Reading an antibody interface on barrier-to-autointegration factor

The surface this antibody Fv covers on barrier-to-autointegration factor is mostly helical, with a hydrophobic patch bordered by acidic and basic side chains. All structures and effects described here come from computed predictions, not measurements.

Target sequence: MTTSQKHRDFVGEPMGDKPVRCLAGIGEVLGQKLECRGFDKAYMVLGQFLVLKKDEDLFREWLNDICGANAKQSQDCFECLREWCDAFL

Starting design: VH: QVQLVQSGAEVKKPGASVKVSCKASGYDILYFLMHWVRQAPGQGLEWMGYIMFLNGKAKYNEKFKGKATMTSDTSASTAYMELSSLRSDDTAVYYCARSNIFTNLFKYWGQGTTVTVSS VL: DIVMTQSPSTLSASVGDRVTITCKASQSIIFFVAWYQQKPGKAPKLLISDSTILQSGVPSRFSGSGSGTEFTLTISSLQPDDFATYFCQQDYDRSPTFGQGTKLEIK

Co-folded model of the target and the binder:
């Protein structure tokens, strides 16, 4: 699996209040859908990831449900959050 | 594999009650809601409410408040809906359906339980 | 409650036809509409979420569109398997409501 520049940029520093579109796998379309459901910051999606105990299947299914993320997009987002958590939590 | 298996068909007389069950498997039920949806013969779908396994709290469609009681048994991975004071117009198919706590998207449904109320 | 009104109530069509079913919400629901297919004796099947998102395993001849108060489900080339009843559902608030249904029948 090849990590994107977006992934490397995200995991290289604390996320702060970065918008949700900064997450790997989350572009303008998915970001807008997440924002409309109240998930406008990356840390909101991190919160859900942590509530789901970092479980890959649960998180990726949720991401598909909440914004329509496909298999590639949800995989990228999951791996981005997992790596960020390994580095900073 | 997510699976919702409901209890079998019931035939009841007016004034009786019935308790329909929905057993969930293949996922961690604490992260999801279990909804109940009814469909009278030849009619559309009506949302009745949900139960949250995490806290045992239910939310009801006002139309069914007092008619339906939704409960759960987390250790048995089973949701229940009891209908009281049955009338003939309670005759319907009753479905359970799963959603996450942020959307009402019903990707998984039970097979339905037919409740028939007749004299 | 948000009322979802479907039209038509019954639609007769032939295999190969393009069909469109419309759903109108009593208030803006942004794009929070889902579409379901139901065959006799079966539970509903989710086809489309958020107005346009096709669910996994749903044929590409199904598509959805619309925002605000008006939404459509389109089947671009009707197949025998598509004769069923279709429901829209709002997913805007915590008390979901369904349209009354559209029965798609063979002409």

Numbering runs sequentially along each chain, not by an antibody scheme. At the start, heavy Tyr31 and Phe32 lie against target Leu58, while CDR-H3 reaches target Trp62 and the acidic Glu61 and Asp65. The light chain covers target Lys33, Cys36 and Arg37. Each mutant is made from, and compared with, the best design so far, called the working design.

If we introduce heavy K57E/F102T and light F32L, does predicted binding go down? No, it goes up, and this becomes the working design. Heavy Phe102 lies among target Phe39, Gln48, Trp62 and Ile66; the smaller threonine instead hydrogen-bonds to Trp62. Light Leu32 keeps target Arg37 but leaves Cys36, and heavy position 57 has no lasting contact either way. A compact polar group may suit the spot beside target Trp62, although the three mutations share the result.

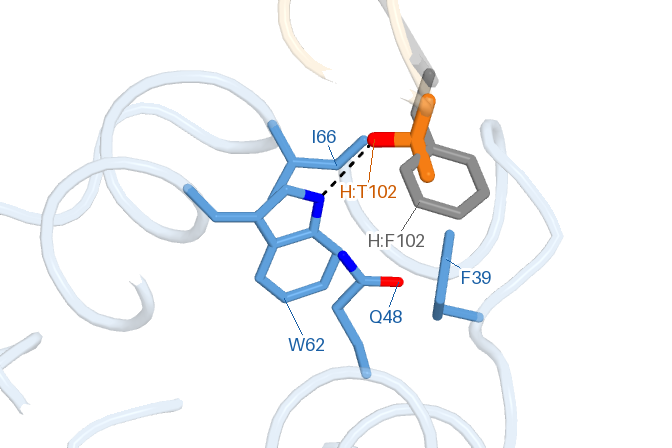
Heavy F102T, with the old side chain gray, the new one orange, and target Phe39, Gln48, Trp62 and Ile66 blue. Here and below, any dashes link polar atoms that lie close in one sampled model; only those that persist from model to model count as bonds in the text.

What would you expect heavy D28Y/R98H to do to binding? It is predicted to weaken it greatly, so the working design stays. Heavy Asp28 gives up a salt bridge with target Lys53 for a tyrosine that only grazes Leu58. Heavy His98, shorter than arginine and usually neutral, loses the bridge to target Glu61. A new hydrogen bond from heavy Tyr108 to that glutamate apparently cannot replace the charge pairs.

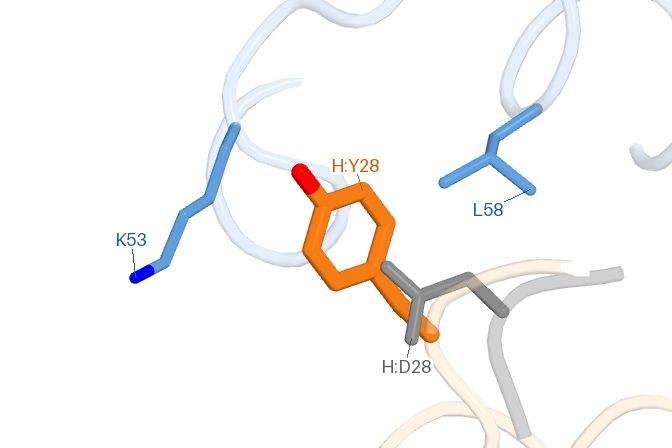
Heavy D28Y beside target Lys53 and Leu58.

In which direction does heavy M34T/N100Q shift affinity? Upward, in the prediction, and both mutations are carried forward. Heavy Gln100 retains asparagine's contact with target Trp62 and its hydrogen bond to Asp65, and, being one methylene longer, also rests against that aspartate. This closer fit is a plausible cause. Heavy position 34 has no steady contact before or after, but an indirect contribution remains possible.

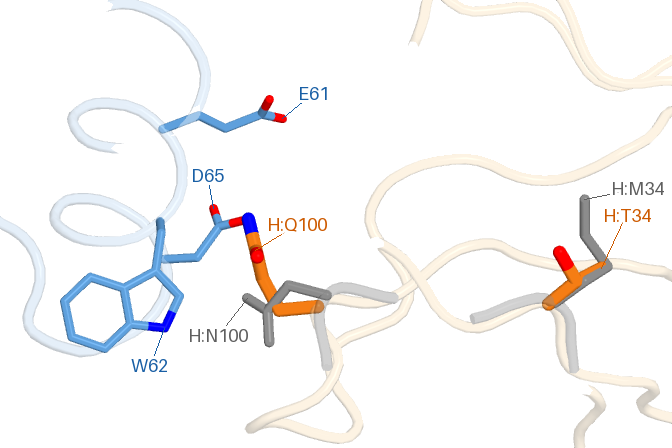
Heavy M34T/N100Q with target Glu61, Trp62 and Asp65.

Does the mutant with heavy R98N/Y108R and light I53L bind more tightly or more loosely? Far more loosely, as modelled, and it is set aside. Heavy Asn98 loses the salt bridge to target Glu61, while heavy Arg108 forms one there. Light Leu53 loses isoleucine's contact with target Lys33 and merely brushes Asn64 and Gly68, and heavy Tyr31 leaves target Lys53. Supplying the same charge from elsewhere does not seem enough to offset these losses.

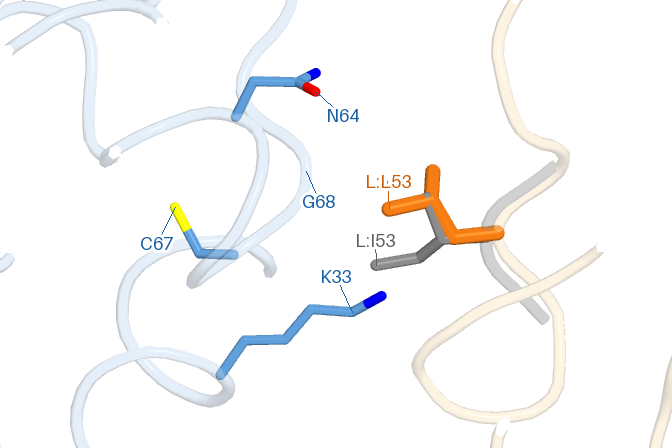
Light I53L near target Lys33, Asn64, Cys67 and Gly68.

Would you expect heavy Y31N/R98S with light D91G to help the binder engage? No, it is predicted to hinder engagement severely, and it is dropped. In the working design, heavy Tyr31 covers target Leu52, Lys53 and Leu58, heavy Arg98 pairs with target Glu61, and light Asp91 pairs with target Arg37. The mutant cannot be placed reliably, so its contacts are unknown. Removing a ring and both charges probably takes away too much at once.

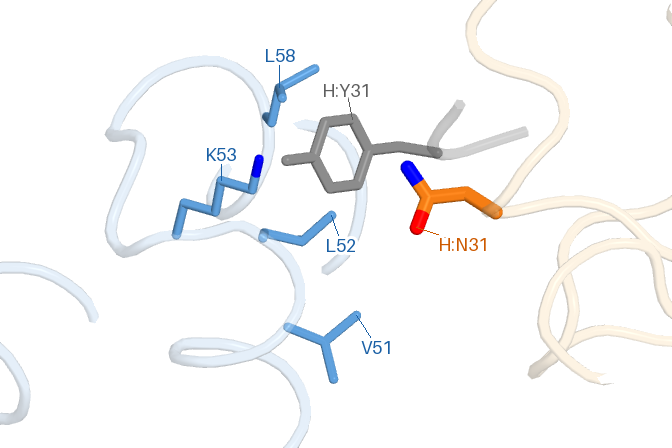
Heavy Y31N with target Val51, Leu52, Lys53 and Leu58.

If we make heavy Q100N and light L32F, does predicted binding fall? Yes, it drops sharply, and neither reversion is kept. Heavy Asn100 still hydrogen-bonds to target Asp65 but no longer lies snugly against it. Light Phe32 regains target Cys36, and heavy Thr102 picks up target Ile66. With gains alongside so modest a loss, the contacts do not explain the size of the drop.

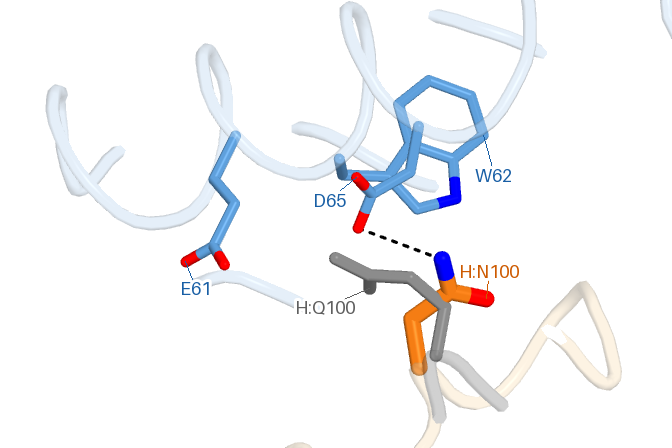
Heavy Q100N beside target Glu61, Trp62 and Asp65.

What might heavy F32S/L105Y with light F31Y do to binding strength? The prediction is a large loss, leaving the working design unchanged. Heavy Phe32 normally touches target Leu58, light Phe31 covers target Lys33 and Cys36, and heavy Leu105 skims target Arg37 and Asp65. No trustworthy arrangement emerges for the mutant. Lost hydrophobic contact or crowding by the tyrosines could be responsible, but these cannot be separated.

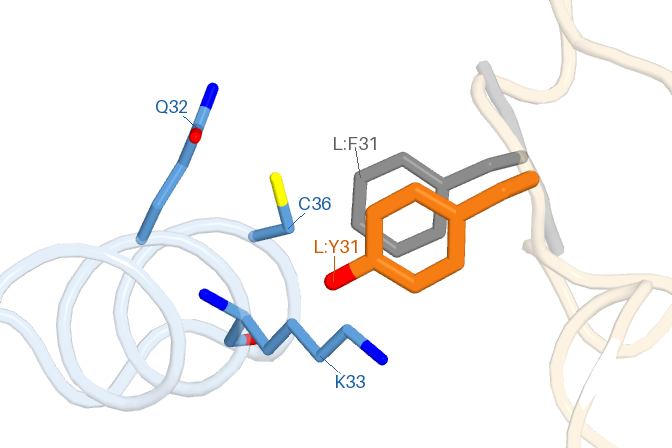
Light F31Y with target Gln32, Lys33 and Cys36.

Which way does affinity move with heavy Q100N and light S51A/I53N? Computed affinity moves steeply downward, and the mutant is discarded. Heavy Asn100 again fits less closely against target Asp65, and light Asn53 loses target Lys33, only skirting Asn64 and Gly68. Light position 51 has no steady contact in either form. The losses seem to outweigh a salt bridge gained between heavy Lys107 and target Glu61.

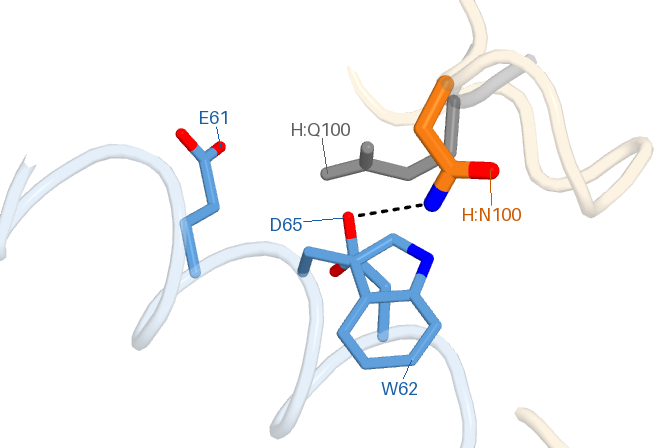
Heavy Q100N with target Glu61, Trp62 and Asp65.

Is binding tighter or looser with heavy Y31V/R98N and light F31E? Much looser, by prediction, so none of these is kept. The mutations remove the heavy-chain ring over target Leu52 and Leu58, the arginine paired with target Glu61, and the light-chain ring over target Lys33 and Cys36. The resulting complex is too uncertain to read new contacts from, perhaps because both chains lose support together.

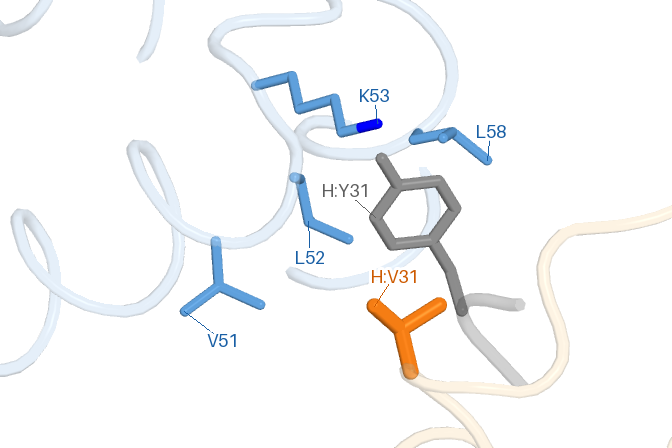
Heavy Y31V near target Val51, Leu52, Lys53 and Leu58.

Should heavy T102V/K107N help the binder hold its target? No, it is expected to hinder it badly, and the working design stands. Valine resembles threonine in shape but has no hydroxyl, so heavy Val102 touches target Phe39 and Ile66 without bonding to Trp62. Neutral heavy Asn107 loses the salt bridge to target Asp65. Contacts with target Lys53, Leu58 and Arg37 also lapse elsewhere, suggesting that one or both polar links help seat the whole binder.

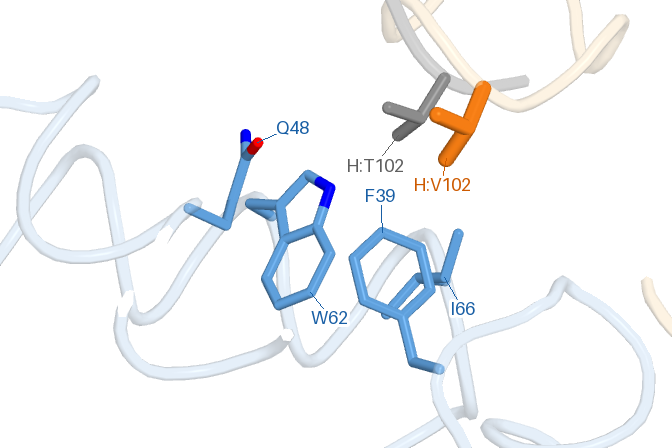
Heavy T102V among target Phe39, Gln48, Trp62 and Ile66.

If we introduce heavy Y31V/Q100N and light D50Q, does predicted binding decline? No, it holds about steady, and the working design is retained. Heavy Val31 touches target Val51 instead of Leu52, Lys53 and Leu58, and heavy Asn100 keeps only its hydrogen bond to target Asp65. Light Gln50 trades the salt bridge with target Arg37 for hydrogen bonds to the backbone of Asn64 and Asp65 and contact with Cys67. Heavy Lys107 takes over target Glu61 from heavy Arg98. These gains may balance the losses, which would make the cost of a mutation depend on its companions.

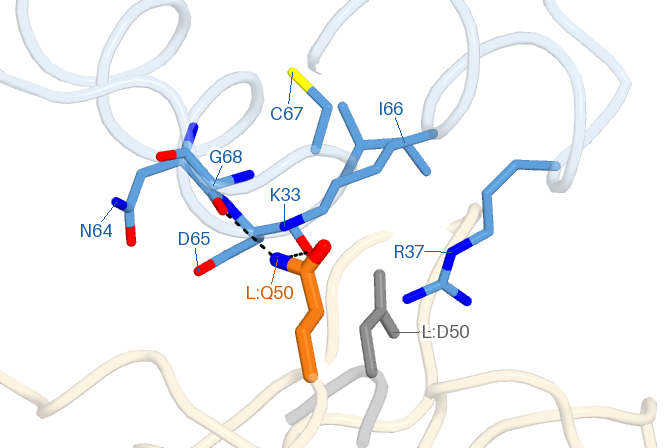
Light D50Q with target Lys33, Arg37 and Asn64 through Gly68.

What effect, if any, would you expect from heavy T34M/Q100N/T102F? Modelled binding weakens greatly, and these reversions are dropped. Heavy Phe102 spreads over target Phe39, Trp62 and Ile66 but lacks threonine's hydrogen bond, while heavy Asn100 loses target Asp65 altogether. Heavy Met34 makes no lasting contact. Extra hydrophobic bulk here seems a poor substitute for the polar links of CDR-H3.

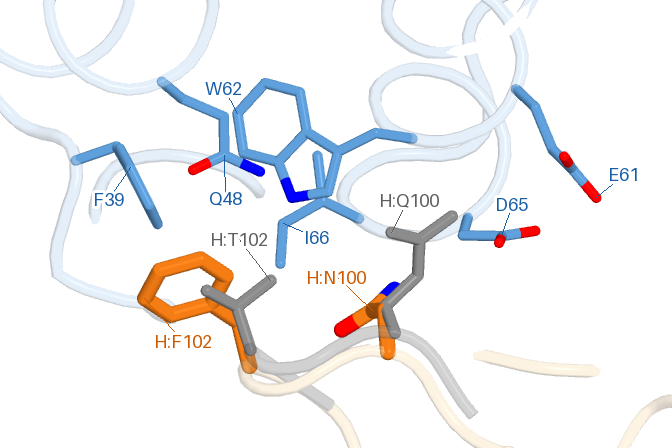
Heavy Q100N/T102F with target Phe39, Gln48, Glu61, Trp62, Asp65 and Ile66.

Where does affinity go with heavy Q100R and light L32Q/D50Y? Far downward, the prediction says, and the mutant is set aside. It replaces the glutamine fitted against target Trp62 and Asp65, along with the leucine and aspartate that meet target Arg37. Arginine might look attractive near an acidic helix, but no dependable binding geometry results, and the cause cannot be assigned to any one mutation.

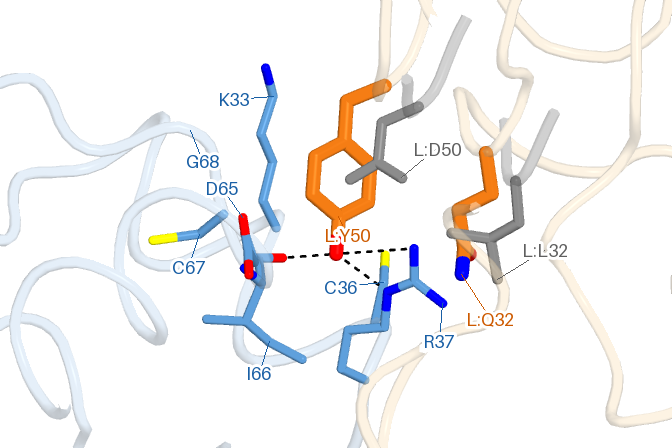
Light L32Q/D50Y with target Lys33, Cys36, Arg37 and Asp65 through Gly68.

Does light F31I/T52D/I53T bind more tightly or more loosely than the working design? More tightly, as computed, and it becomes the new working design. Light Ile31 preserves the contacts with target Lys33 and Cys36. Light Asp52 turns a glancing touch on that lysine into a salt bridge, and light Thr53 hydrogen-bonds to it, replacing isoleucine's nonpolar contact with target Lys33 and Gly68. Giving the lysine charged and polar partners probably helps, though no mutation is tested alone.

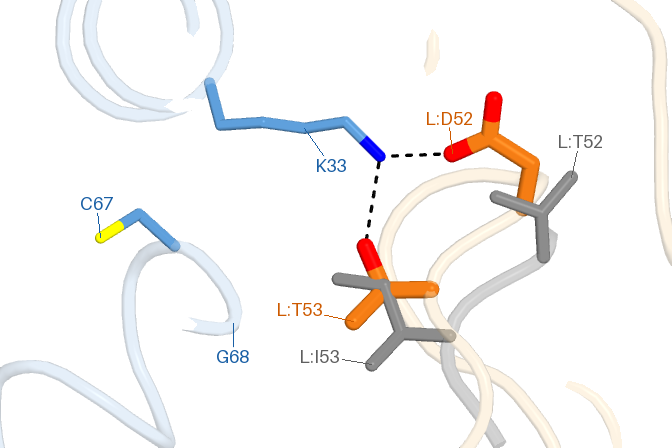
Light T52D/I53T beside target Lys33, Cys67 and Gly68.

Would heavy Y31F with light T53N improve engagement? No, predicted engagement is about the same, so neither is adopted. Heavy Phe31 covers target Leu52, Lys53 and Leu58 just as tyrosine does, suggesting that the hydroxyl is dispensable. Light Asn53 keeps the hydrogen bond to target Lys33 and adds one to the backbone of Cys67, without evident benefit. The same asparagine misses the lysine in an earlier mutant, so its neighbours may matter.

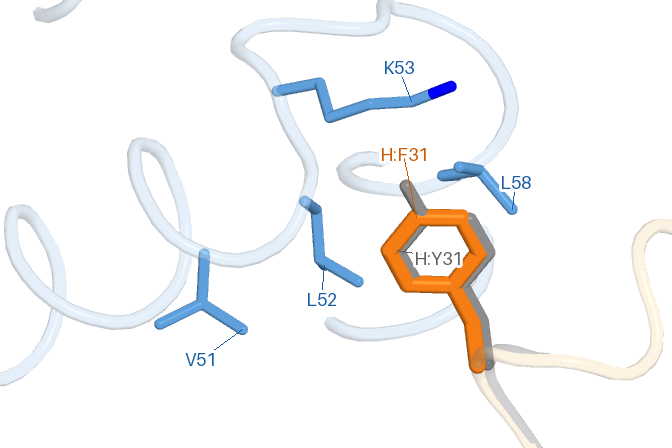
Heavy Y31F with target Val51, Leu52, Lys53 and Leu58.

If we make heavy T103I and light L32E, does predicted binding go down? Yes, it drops, and the working design stays. Heavy Ile103 keeps target Arg37 and adds Asp65 and Ile66, while light Glu32 stays against that arginine and forms a salt bridge with it. Further contacts appear elsewhere, so the contacts do not account for the loss. One possibility is that another acid near light Asp50 and Asp91 costs more in repulsion and lost hydration than it returns.

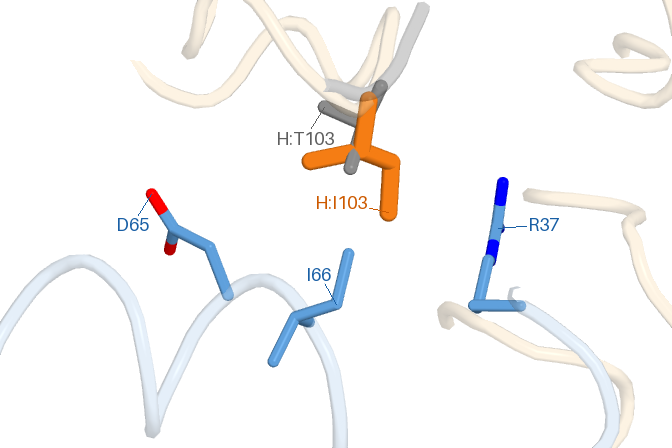
Heavy T103I near target Arg37, Asp65 and Ile66.

The best design overall carries heavy M34T/K57E/N100Q/F102T and light F31I/F32L/T52D/I53T. It is predicted to bind far better than the start, with a confidently modelled interface.

Final design: VH: QVQLVQSGAEVKKPGASVKVSCKASGYDILYFLTHWVRQAPGQGLEWMGYIMFLNGEAKYNEKFKGKATMTSDTSASTAYMELSSLRSDDTAVYYCARSQITTNLFKYWGQGTTVTVSS VL: DIVMTQSPSTLSASVGDRVTITCKASQSIIILVAWYQQKPGKAPKLLISDSDTLQSGVPSRFSGSGSGTEFTLTISSLQPDDFATYFCQQDYDRSPTFGQGTKLEIK

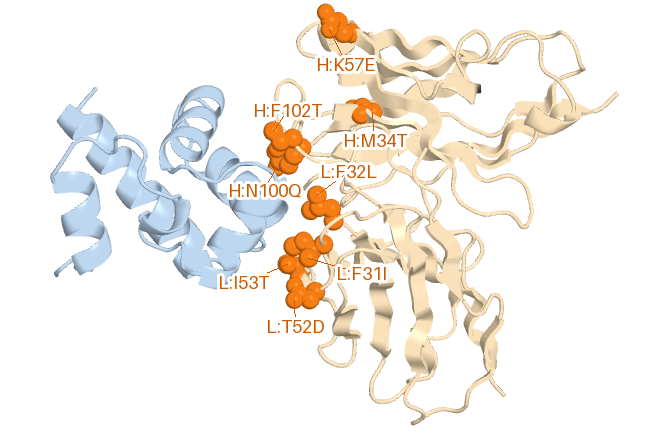
The whole final complex, with the target pale blue, the binder pale orange and side chains that differ from the start as orange spheres.

Along the target's acidic helix, the predictions favor a polar CDR-H3: heavy Arg98 and Lys107 to pair with target Glu61 and Asp65, heavy Gln100 to reach target Trp62 and Asp65, and a small hydroxyl-bearing heavy Thr102 to bond with the tryptophan. Around target Leu52 and Leu58, they favor hydrophobic side chains at heavy positions 31 and 32, with either tyrosine or phenylalanine serving at 31.

On the basic side, they favor light Asp50 and Asp91 for target Arg37, light Asp52 and a small hydrogen-bonding residue at light position 53 for target Lys33, and aliphatic light Ile31 and Leu32 alongside. They disfavor removing salt bridges without compensating contacts, stripping several anchors together, and exchanging the hydrogen bonds of CDR-H3 for hydrophobic contact. These preferences are inferred from combined mutations, and added contacts alone do not ensure better predicted binding.